Engineer: An arginine in a loop of Endonuclease III sits among several glutamates of a 92-residue helical minibinder.

The target, from Bacteria candidate phyla, is: MKRQEKIELLKKTVFEMFPNAETELEHNNEFQLLIAILMSAQATDKQVNIINRNFFQHLISPQDGLNLGVEEITDFINSVSFFNNKAKNIYKTCEILVHKYNSVPPKTLDELTSLPGVGIKTAKVFLSVTENAPYLGVDTHVHRVLNRIGIVKTKTPLETDKKASKIFSASDLGPLHNTLVLFGRYHCTARKPKCYNCKITEGCSYKFKNFEEK

The starting binder is: DEDEEAAEQWVDESQGELFEEAQDLILIYKGSPKLQKKAIKEFYKEMREVLEFAAKYFKNNPKKLQKLIDRVEKIDNKELKKFQKFLERLQQ

The predicted pose of the binder on its target:
């Protein structure tokens, strides 16, 4: 099956499976979403959500971050990977939002990436969710799925991001981000992908397909 | 060959998935050192089973299999030290 045919089969399949896909990062406002995405670097959404169910009761606005201070922020988040750096970055980001952006997260890549701990991936995910910006965030799930099907042949999520951004149409990139993450997380899993229930199987190049439901 | 490369990639993906599961369990079992220790032990058991399955695809290249095992064990040991430090902080 040619690559373009694999792409159309993938899109049809994942949009049917996850027609209302949204970020699984829990948040009550855009500021909390930005903090959750920053915390999710090298961590799972599940880890971040467990922490933030308590943390976000005390961090509703950037001013709350200033009132808490670095030490108390650290106490809330010390179970996430790299929590010392994340706590310092959360505090400093809150400070910048209060003093420069009227406590509202900015909406451009340049402004977002100027915030401590906010890299280009974090900024793109935030804008994809809040502004429907045409960015495909490639994590390990998306990377695995696109390589297994044979749409790309890459060794890192960064390489996959670069290729996939050129392969998919701009209008598909935002919607595909959430659907591909969910597809990889819950269906095309690492150890035991659900190939027994996968409409992509005939067009998938993966050699270790799993047809056992157990 | 292509089957060896695919098996190696499957091992790497499986290792990442198992780490995520172990980290989630350690967080869920906050305050229960016995259950956290059990989650780490289960990670090692599952990782061994992953390597045993993958070994079937390296019968003609035992040196490459040994390099894969050594790399996986190095990564597992590094991540376990991170888990142990994380556990120590939770107990404080």
């Amino acid at each position: 099956m040619k690559r373009q045919e694999k792409i159309e089969l993938l899109k049809k399949t994942v949009f049917e499976m996850f027609p209302n896909a949204e970020t699984e990062l829990e948040h009550n406002n855009e500021f909390q979403l930005l903090i959750a995405i920053l915390m999710s670097a090298q961590a799972t959404d599940k880890q971040v959500n467990i922490i933030n169910r308590n943390f976000f009761q005390h961090l509703i606005s950037p001013q709350d971050g200033l009132n808490l201070g670095v030490e108390e922020i650290t106490d809330f988040i010390n179970s996430v990977s790299f929590f010392n750096n994340k706590a310092k970055n959360i505090y400093k980001t809150c400070e910048i939002l209060v003093h420069k952006y009227n406590s509202v997260p900015p909406k451009t890549l340049d402004e977002l990436t100027s915030l401590p701990g906010v890299g280009i991936k974090t900024a793109k995910v935030f804008l994809s969710v809040t502004e429907n910006a045409p960015y495909l965030g490639v994590d390990t799930h998306v990377h695995r799925v696109l390589n297994r099907i044979g749409i790309v042949k890459t060794k890192t999520p960064l390489e996959t991001d670069k290729k996939a951004s050129k392969i998919f149409s701009a209008s598909d990139l935002g919607p595909l981000h959430n659907t591909l993450v969910l597809f990889g997380r819950y269906h095309c899993t690492a150890r035991k992908p659900k190939c027994y229930n996968c409409k992509i199987t005939e067009g998938c190049s993966y050699k270790f397909k799993n047809f056992e439901e157990k | 060959d292509e089957d060896e490369e695919a098996a190696e990639q499957w091992v790497d993906e499986s290792q990442g998935e198992l780490f995520e599961e172990a980290q989630d369990l350690i967080l869920i079992y906050k305050g229960s050192p016995k259950l956290q220790k059990k989650a780490i032990k289960e990670f090692y058991k599952e990782m061994r089973e992953v390597l045993e399955f993958a070994a079937k695809y390296f019968k003609n290249n035992p040196k490459k299999l040994q390099k894969l095992i050594d790399r996986v064990e190095k990564i597992d040991n590094k991540e376990l030290k991170k888990f142990q430090k994380f556990l120590e902080r939770l107990q404080q």

How do they meet?

Analyst: All structures and binding effects here are computed predictions, and none is measured. That arginine is the target's Arg191. The binder's first helix runs past it, reaching from target Lys207 and Phe208 to Thr44, Gln47 and Ile50. The second helix also meets Arg191 and Phe208, while the third lies by the target's Ser79 loop.

Engineer: What does Y57H do in the second helix?

Analyst: It is predicted to destabilize the complex, so the parent sequence stays. Binder Tyr57 rests against target Phe208. The smaller, more polar histidine may cover that ring less well, but this design has no reliable placement to confirm it.

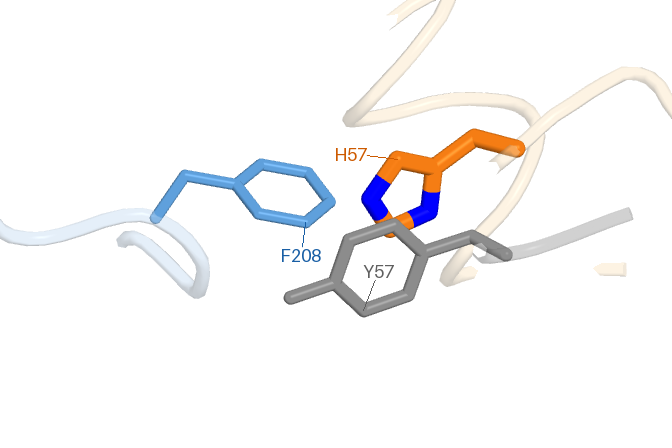
Y57H is shown by target Phe208, with the old side chain gray, the new one orange and target residues blue. Dashes in these pictures mark polar contacts in a single prediction; the text follows the consensus of the predictions, so the two can differ.

Engineer: And F86Q, in the third helix?

Analyst: This mutation is predicted to stabilize the complex greatly, and it enters the parent sequence. Binder Phe86 lies against target Ser79, whereas glutamine only grazes Ser79 and Val80. Elsewhere, binder Asp24 gains a hydrogen bond to target Gln47. A polar side chain may suit this loop better, though such light contacts hardly explain the size of the gain.

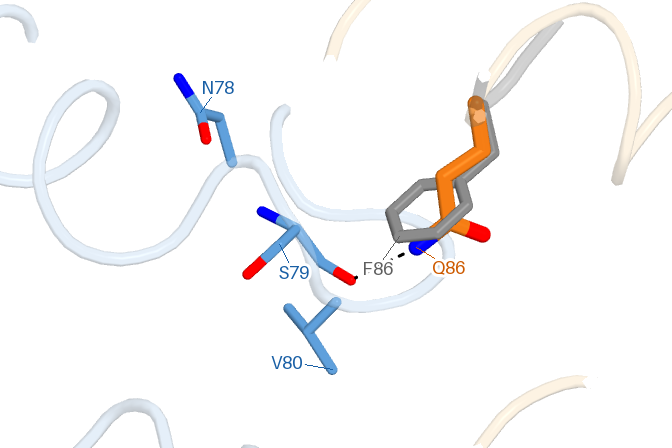
F86Q is shown with target Asn78, Ser79 and Val80.

Engineer: What about E17Q/L90N, in the first and third helices?

Analyst: The pair is predicted to destabilize the complex strongly and is dropped. Binder Gln17 keeps the glutamate's hydrogen bonds to the backbone of target Ala190 and Arg191, but the salt bridge to Arg191 goes. Binder Glu21 loses its bridge there too, although Glu49 gains one. Position 90 trades packing on target Ser79 for packing and a backbone hydrogen bond at Asn78. The lost charge is a plausible cause, but neither mutation is isolated.

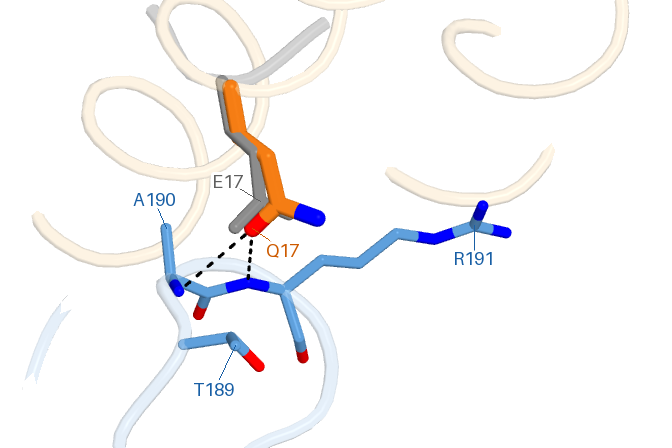
E17Q appears beside target Thr189, Ala190 and Arg191.

Engineer: How does L27N fare, late in the first helix?

Analyst: A large destabilization is predicted, so leucine stays. Binder Leu27 nestles against target Gln47 and Ile50. The asparagine design cannot be placed with confidence, but a short polar amide is probably a poor partner for the hydrocarbon of Ile50.

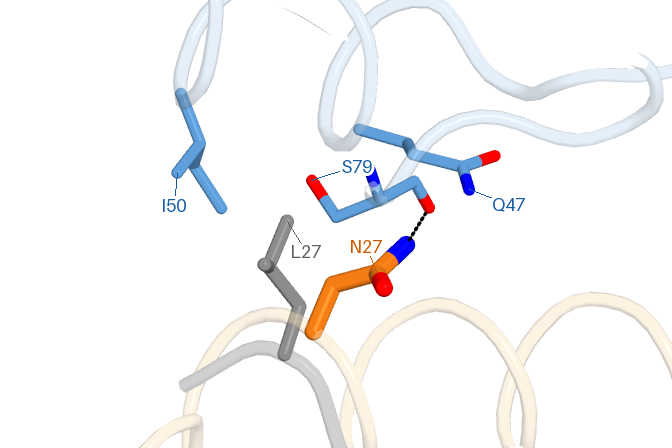
L27N is drawn with target Gln47, Ile50 and Ser79.

Engineer: And L18K, midway along that helix?

Analyst: It is predicted to destabilize the complex severely and is not kept. Binder Leu18 leans on target Arg191, and no dependable arrangement emerges with lysine. A positive charge so near the arginine may repel it.

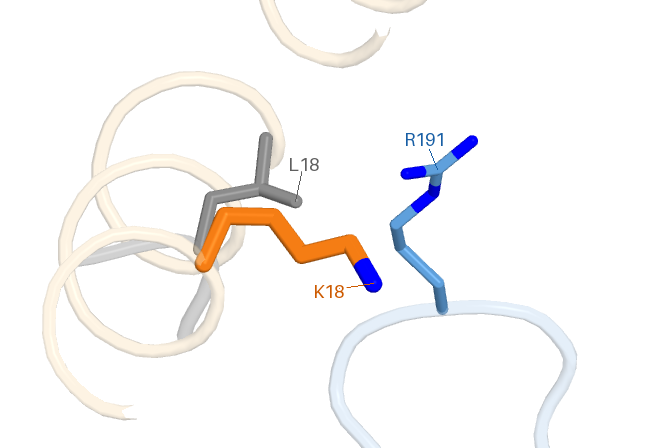
L18K is shown next to target Arg191.

Engineer: What happens with D24S/E46W?

Analyst: The prediction is a much less stable complex, leaving the parent sequence unchanged. Binder Asp24 hydrogen-bonds to target Thr44 and Gln47, and second-helix Glu46 forms a salt bridge with target Arg191. Serine has less reach, and tryptophan is bulky and uncharged, so either could be responsible. Their own contacts are uncertain.

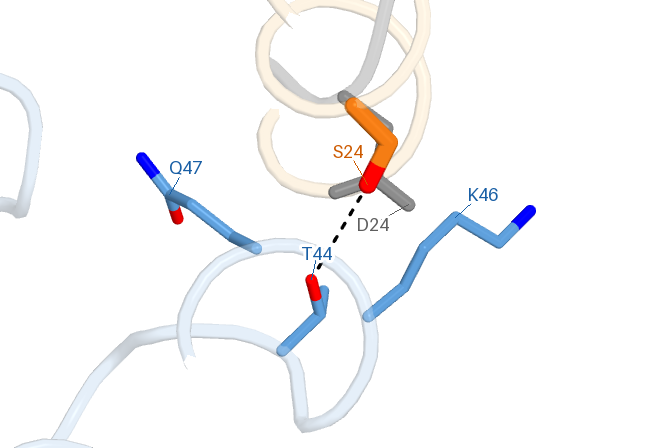
D24S appears with target Thr44, Lys46 and Gln47.

Engineer: What about A6S, near the binder's amino terminus?

Analyst: That is predicted to destabilize the complex greatly, and alanine remains. The methyl group of binder Ala6 sits against target Phe208. The serine design has no trustworthy bound model, but a hydroxyl may be costly to bury against an aromatic ring.

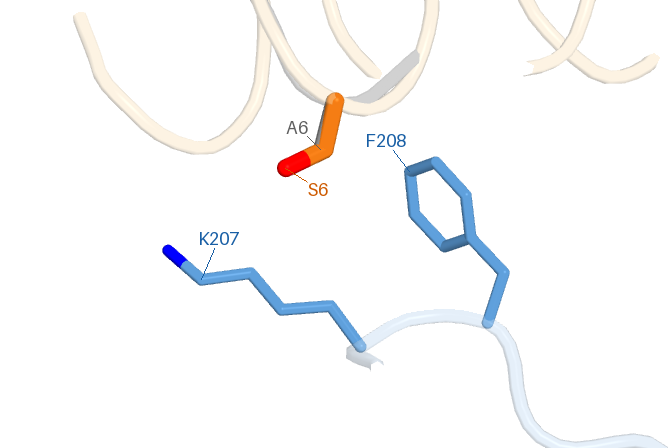
A6S is laid onto the earlier design's pose, beside target Lys207 and Phe208.

Engineer: And S14F/Q86E?

Analyst: Together they are predicted to destabilize the complex sharply, so neither is kept. Binder Ser14 lies against target Arg191, and Gln86 brushes target Ser79 and Val80. Phenylalanine might crowd the arginine's loop, or glutamate might bring an unpartnered charge to the serine's loop. Without a reliable placement, both remain guesses.

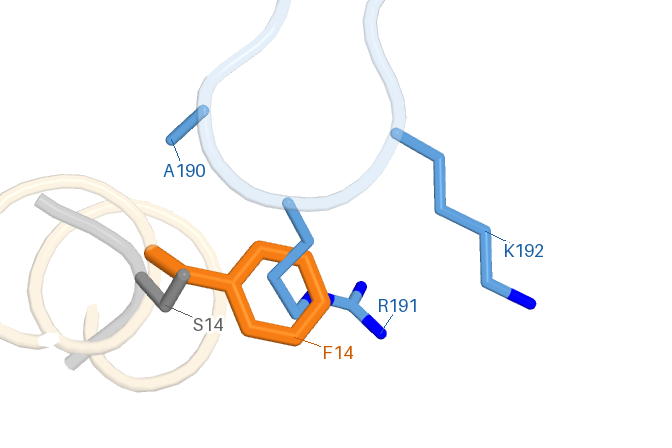
S14F is laid onto the earlier design's pose, near target Ala190, Arg191 and Lys192.

Engineer: How about the neighbouring mutations Q23E/D24E?

Analyst: This design is predicted to destabilize the complex heavily and is set aside. Binder Gln23 only skims target Gln47 and Ser81, while Asp24 bonds to Thr44 and Gln47. A longer acid could disturb those bonds, and adjacent negative charges may repel, but the new contacts are unresolved.

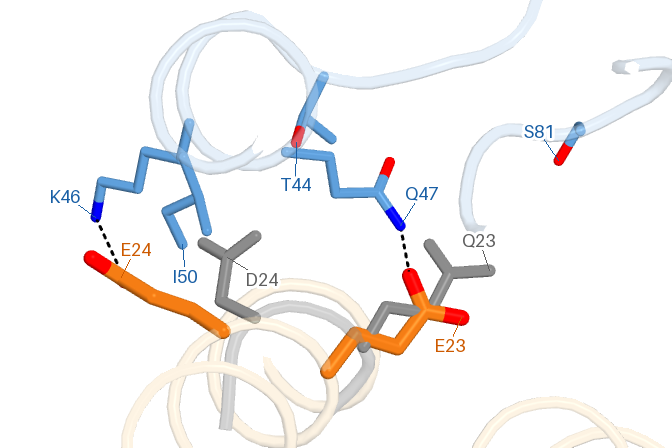
Q23E/D24E is shown with target Thr44, Lys46, Gln47, Ile50 and Ser81.

Engineer: What does W10F/F83Y do?

Analyst: It is predicted to stabilize the complex, and both mutations join the parent sequence. Binder Phe10 retains the tryptophan's packing against target Arg191 and Phe208 while giving up its hydrogen bonds to the Ala190 and Arg191 backbone. In the third helix, binder Phe83 has no steady target contact, but tyrosine, with its added hydroxyl, bonds to the backbone of target Ser79. Elsewhere, binder Glu5 pairs with target Lys155, Phe53 meets target Phe208, and Gln86 bonds to the target's Val80 backbone. Neither mutation can take the credit alone.

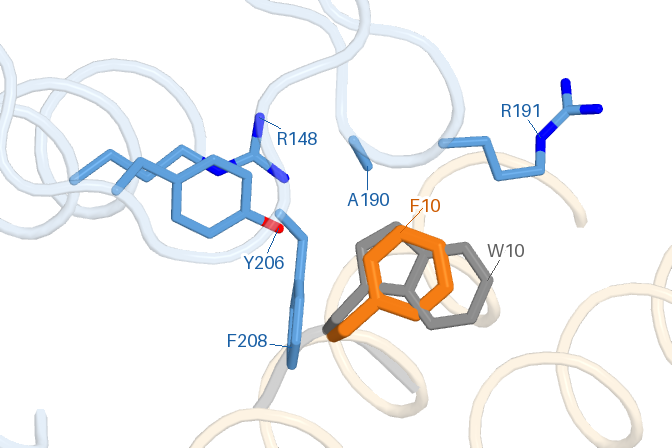
W10F appears among target Arg148, Ala190, Arg191, Tyr206 and Phe208.

Engineer: And E17P/L27P, both in the first helix?

Analyst: A large loss of stability is predicted for the complex, so both are discarded. Binder Pro17 still touches target Ala190 but lacks the glutamate's hydrogen bonds and salt bridge. Pro27 keeps target Gln47 and loses Ile50. Proline also tends to distort helices, which may explain why binder Ala7 and Phe10 lose packing against target Phe208 and Arg191, respectively.

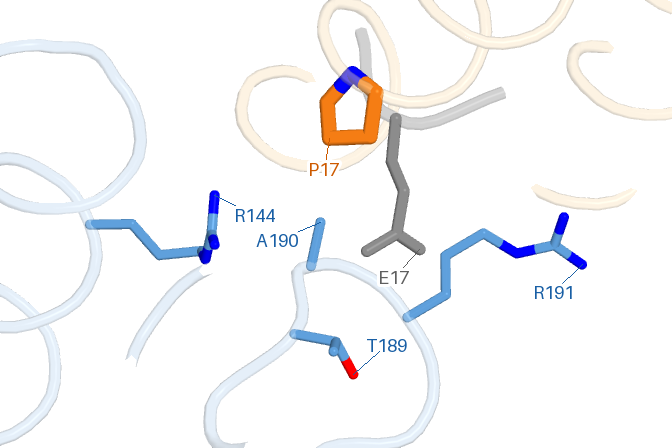
E17P is drawn with target Arg144, Thr189, Ala190 and Arg191.

Engineer: What about E2T, at the start of that helix?

Analyst: Predicted stability is essentially unchanged, and the parent sequence stands. Glutamate and threonine both make only glancing contact with target Lys207, so little seems to depend on this position. The bridge from binder Glu5 to target Lys155 disappears without evident cost.

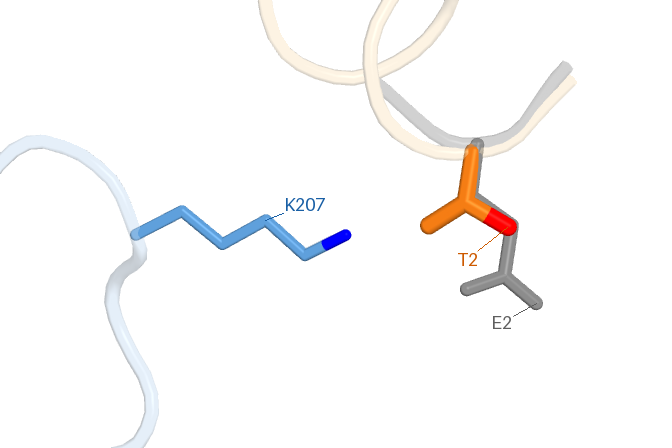
E2T is shown beside target Lys207.

Engineer: How does L27N/Q86E fare on this parent sequence?

Analyst: It is predicted to destabilize the complex and is not carried forward. Binder Asn27 hydrogen-bonds to target Gln47 but gives up Ile50. Binder Gln86 now bonds to the backbone of target Asn78, Ser79 and Val80 and rests on the target's Phe83, whereas Glu86 holds no steady contact. Glutamate cannot donate hydrogen bonds as an amide does, which may matter here, though either mutation could account for the outcome.

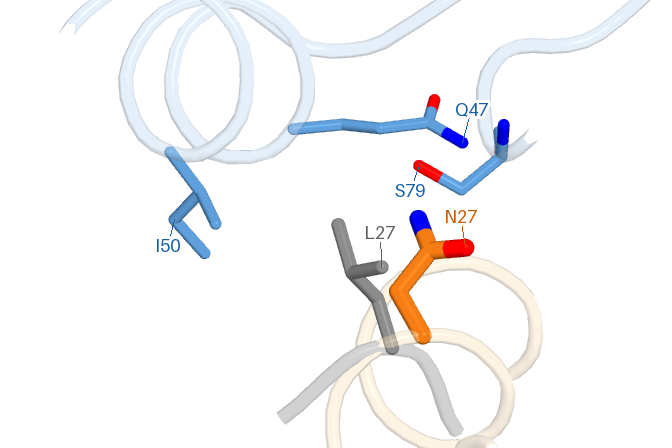
L27N appears near target Gln47, Ile50 and Ser79.

Engineer: And D24E/L27G?

Analyst: These are predicted to destabilize the complex, so the parent sequence holds. Binder Glu24 gains a salt bridge to target Lys46 but forfeits the hydrogen bonds to Thr44 and Gln47. Gly27, lacking a side chain, loses the leucine's packing, and binder Gln86 loses its bond to target Val80. The new charge pair apparently cannot offset all that.

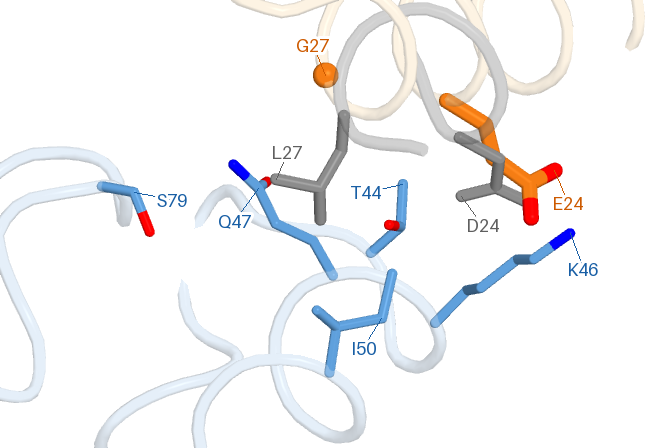
D24E/L27G is drawn with target Thr44, Lys46, Gln47, Ile50 and Ser79.

Engineer: What comes of D3S/Y57W?

Analyst: The complex is predicted to be about as stable as before, and neither is adopted. Binder Ser3 replaces a salt bridge to target Lys207 with a hydrogen bond. Trp57 keeps the tyrosine's contact with target Phe208 and also reaches Lys207. Each may be tolerated, or their effects may cancel.

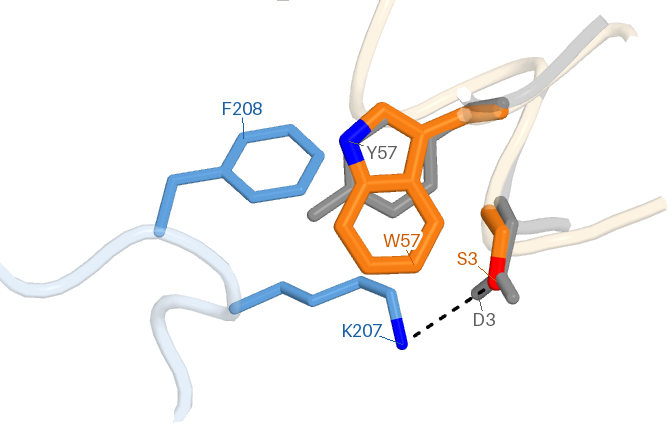
D3S/Y57W is shown with target Lys207 and Phe208.

Engineer: How about D24S/Y83F?

Analyst: The combination is predicted to destabilize the complex and is dropped. Binder Ser24 still touches target Lys46 but no longer bonds to Thr44 or Gln47. Without the hydroxyl, binder Phe83 merely grazes target Ser79. Both mutations remove hydrogen bonds, a likely cost that cannot be divided between them.

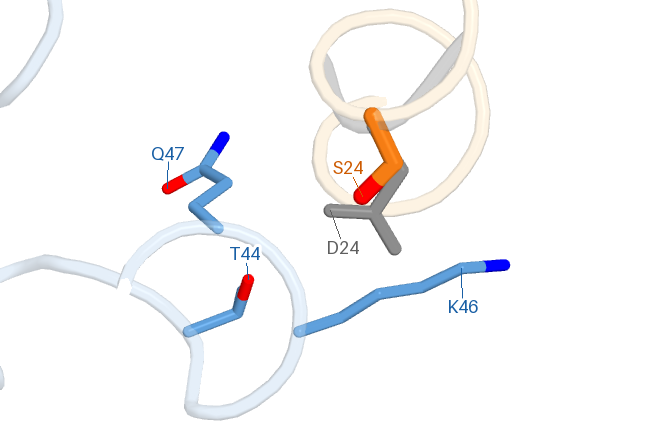
D24S is drawn beside target Thr44, Lys46 and Gln47.

Engineer: And Q23R/L27F?

Analyst: They are predicted neither to stabilize nor to destabilize the complex appreciably, so the parent sequence stays. Binder Arg23, like the glutamine, hardly engages target Gln47. Phe27 preserves the packing on target Gln47 and Ile50 and extends it to Ile51 and Ser79, while binder Gln86 loses its bond to Val80. A larger hydrophobic group seems to fit, with no net benefit in this pairing.

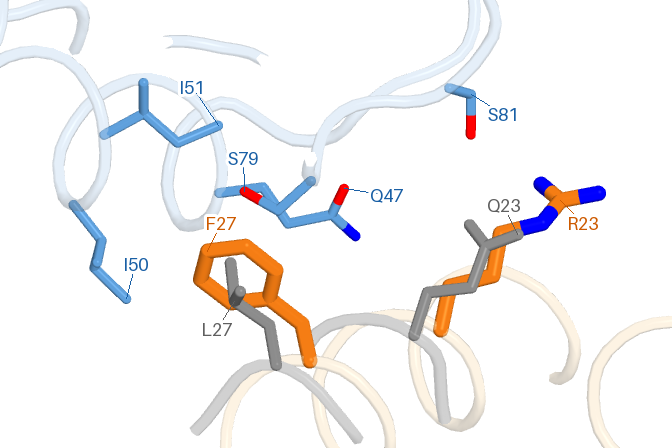
Q23R/L27F appears with target Gln47, Ile50, Ile51, Ser79 and Ser81.

Engineer: Which design is best overall?

Analyst: The one carrying W10F/F83Y/F86Q. Relative to the start, these mutations are predicted to stabilize the complex greatly, and the interface is modelled with confidence.

Its sequence is: DEDEEAAEQFVDESQGELFEEAQDLILIYKGSPKLQKKAIKEFYKEMREVLEFAAKYFKNNPKKLQKLIDRVEKIDNKELKKYQKQLERLQQ

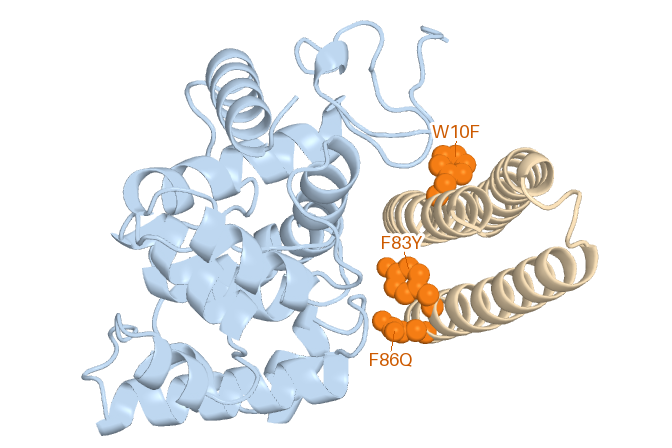
The whole final complex is shown with the target pale blue, the binder pale orange and the W10F/F83Y/F86Q side chains as orange spheres.

Engineer: What does this target want from a binder?

Analyst: Around target Arg191, the predictions favor acids at binder positions 17, 21 and 46, with packing from Phe10, Ser14, Leu18 and Val50. Against target Phe208, they favor small nonpolar Ala6 and Ala7 alongside aromatic rings at 10, 53 and 57. Binder position 24 appears best as aspartate, bonding to target Thr44 and Gln47, and position 27 as a sizeable hydrophobic residue against Ile50. At the target's Ser79 loop, they favor neutral side chains that can hydrogen-bond to backbone, as binder Tyr83 and Gln86 do.

Single mutations argue against serine at 6, lysine at 18, asparagine at 27 and histidine at 57. Paired mutations argue, less directly, against removing the acids near Arg191, adding bulk at 14, changing the reach of Asp24, placing an acid at 86 or putting prolines in the first helix.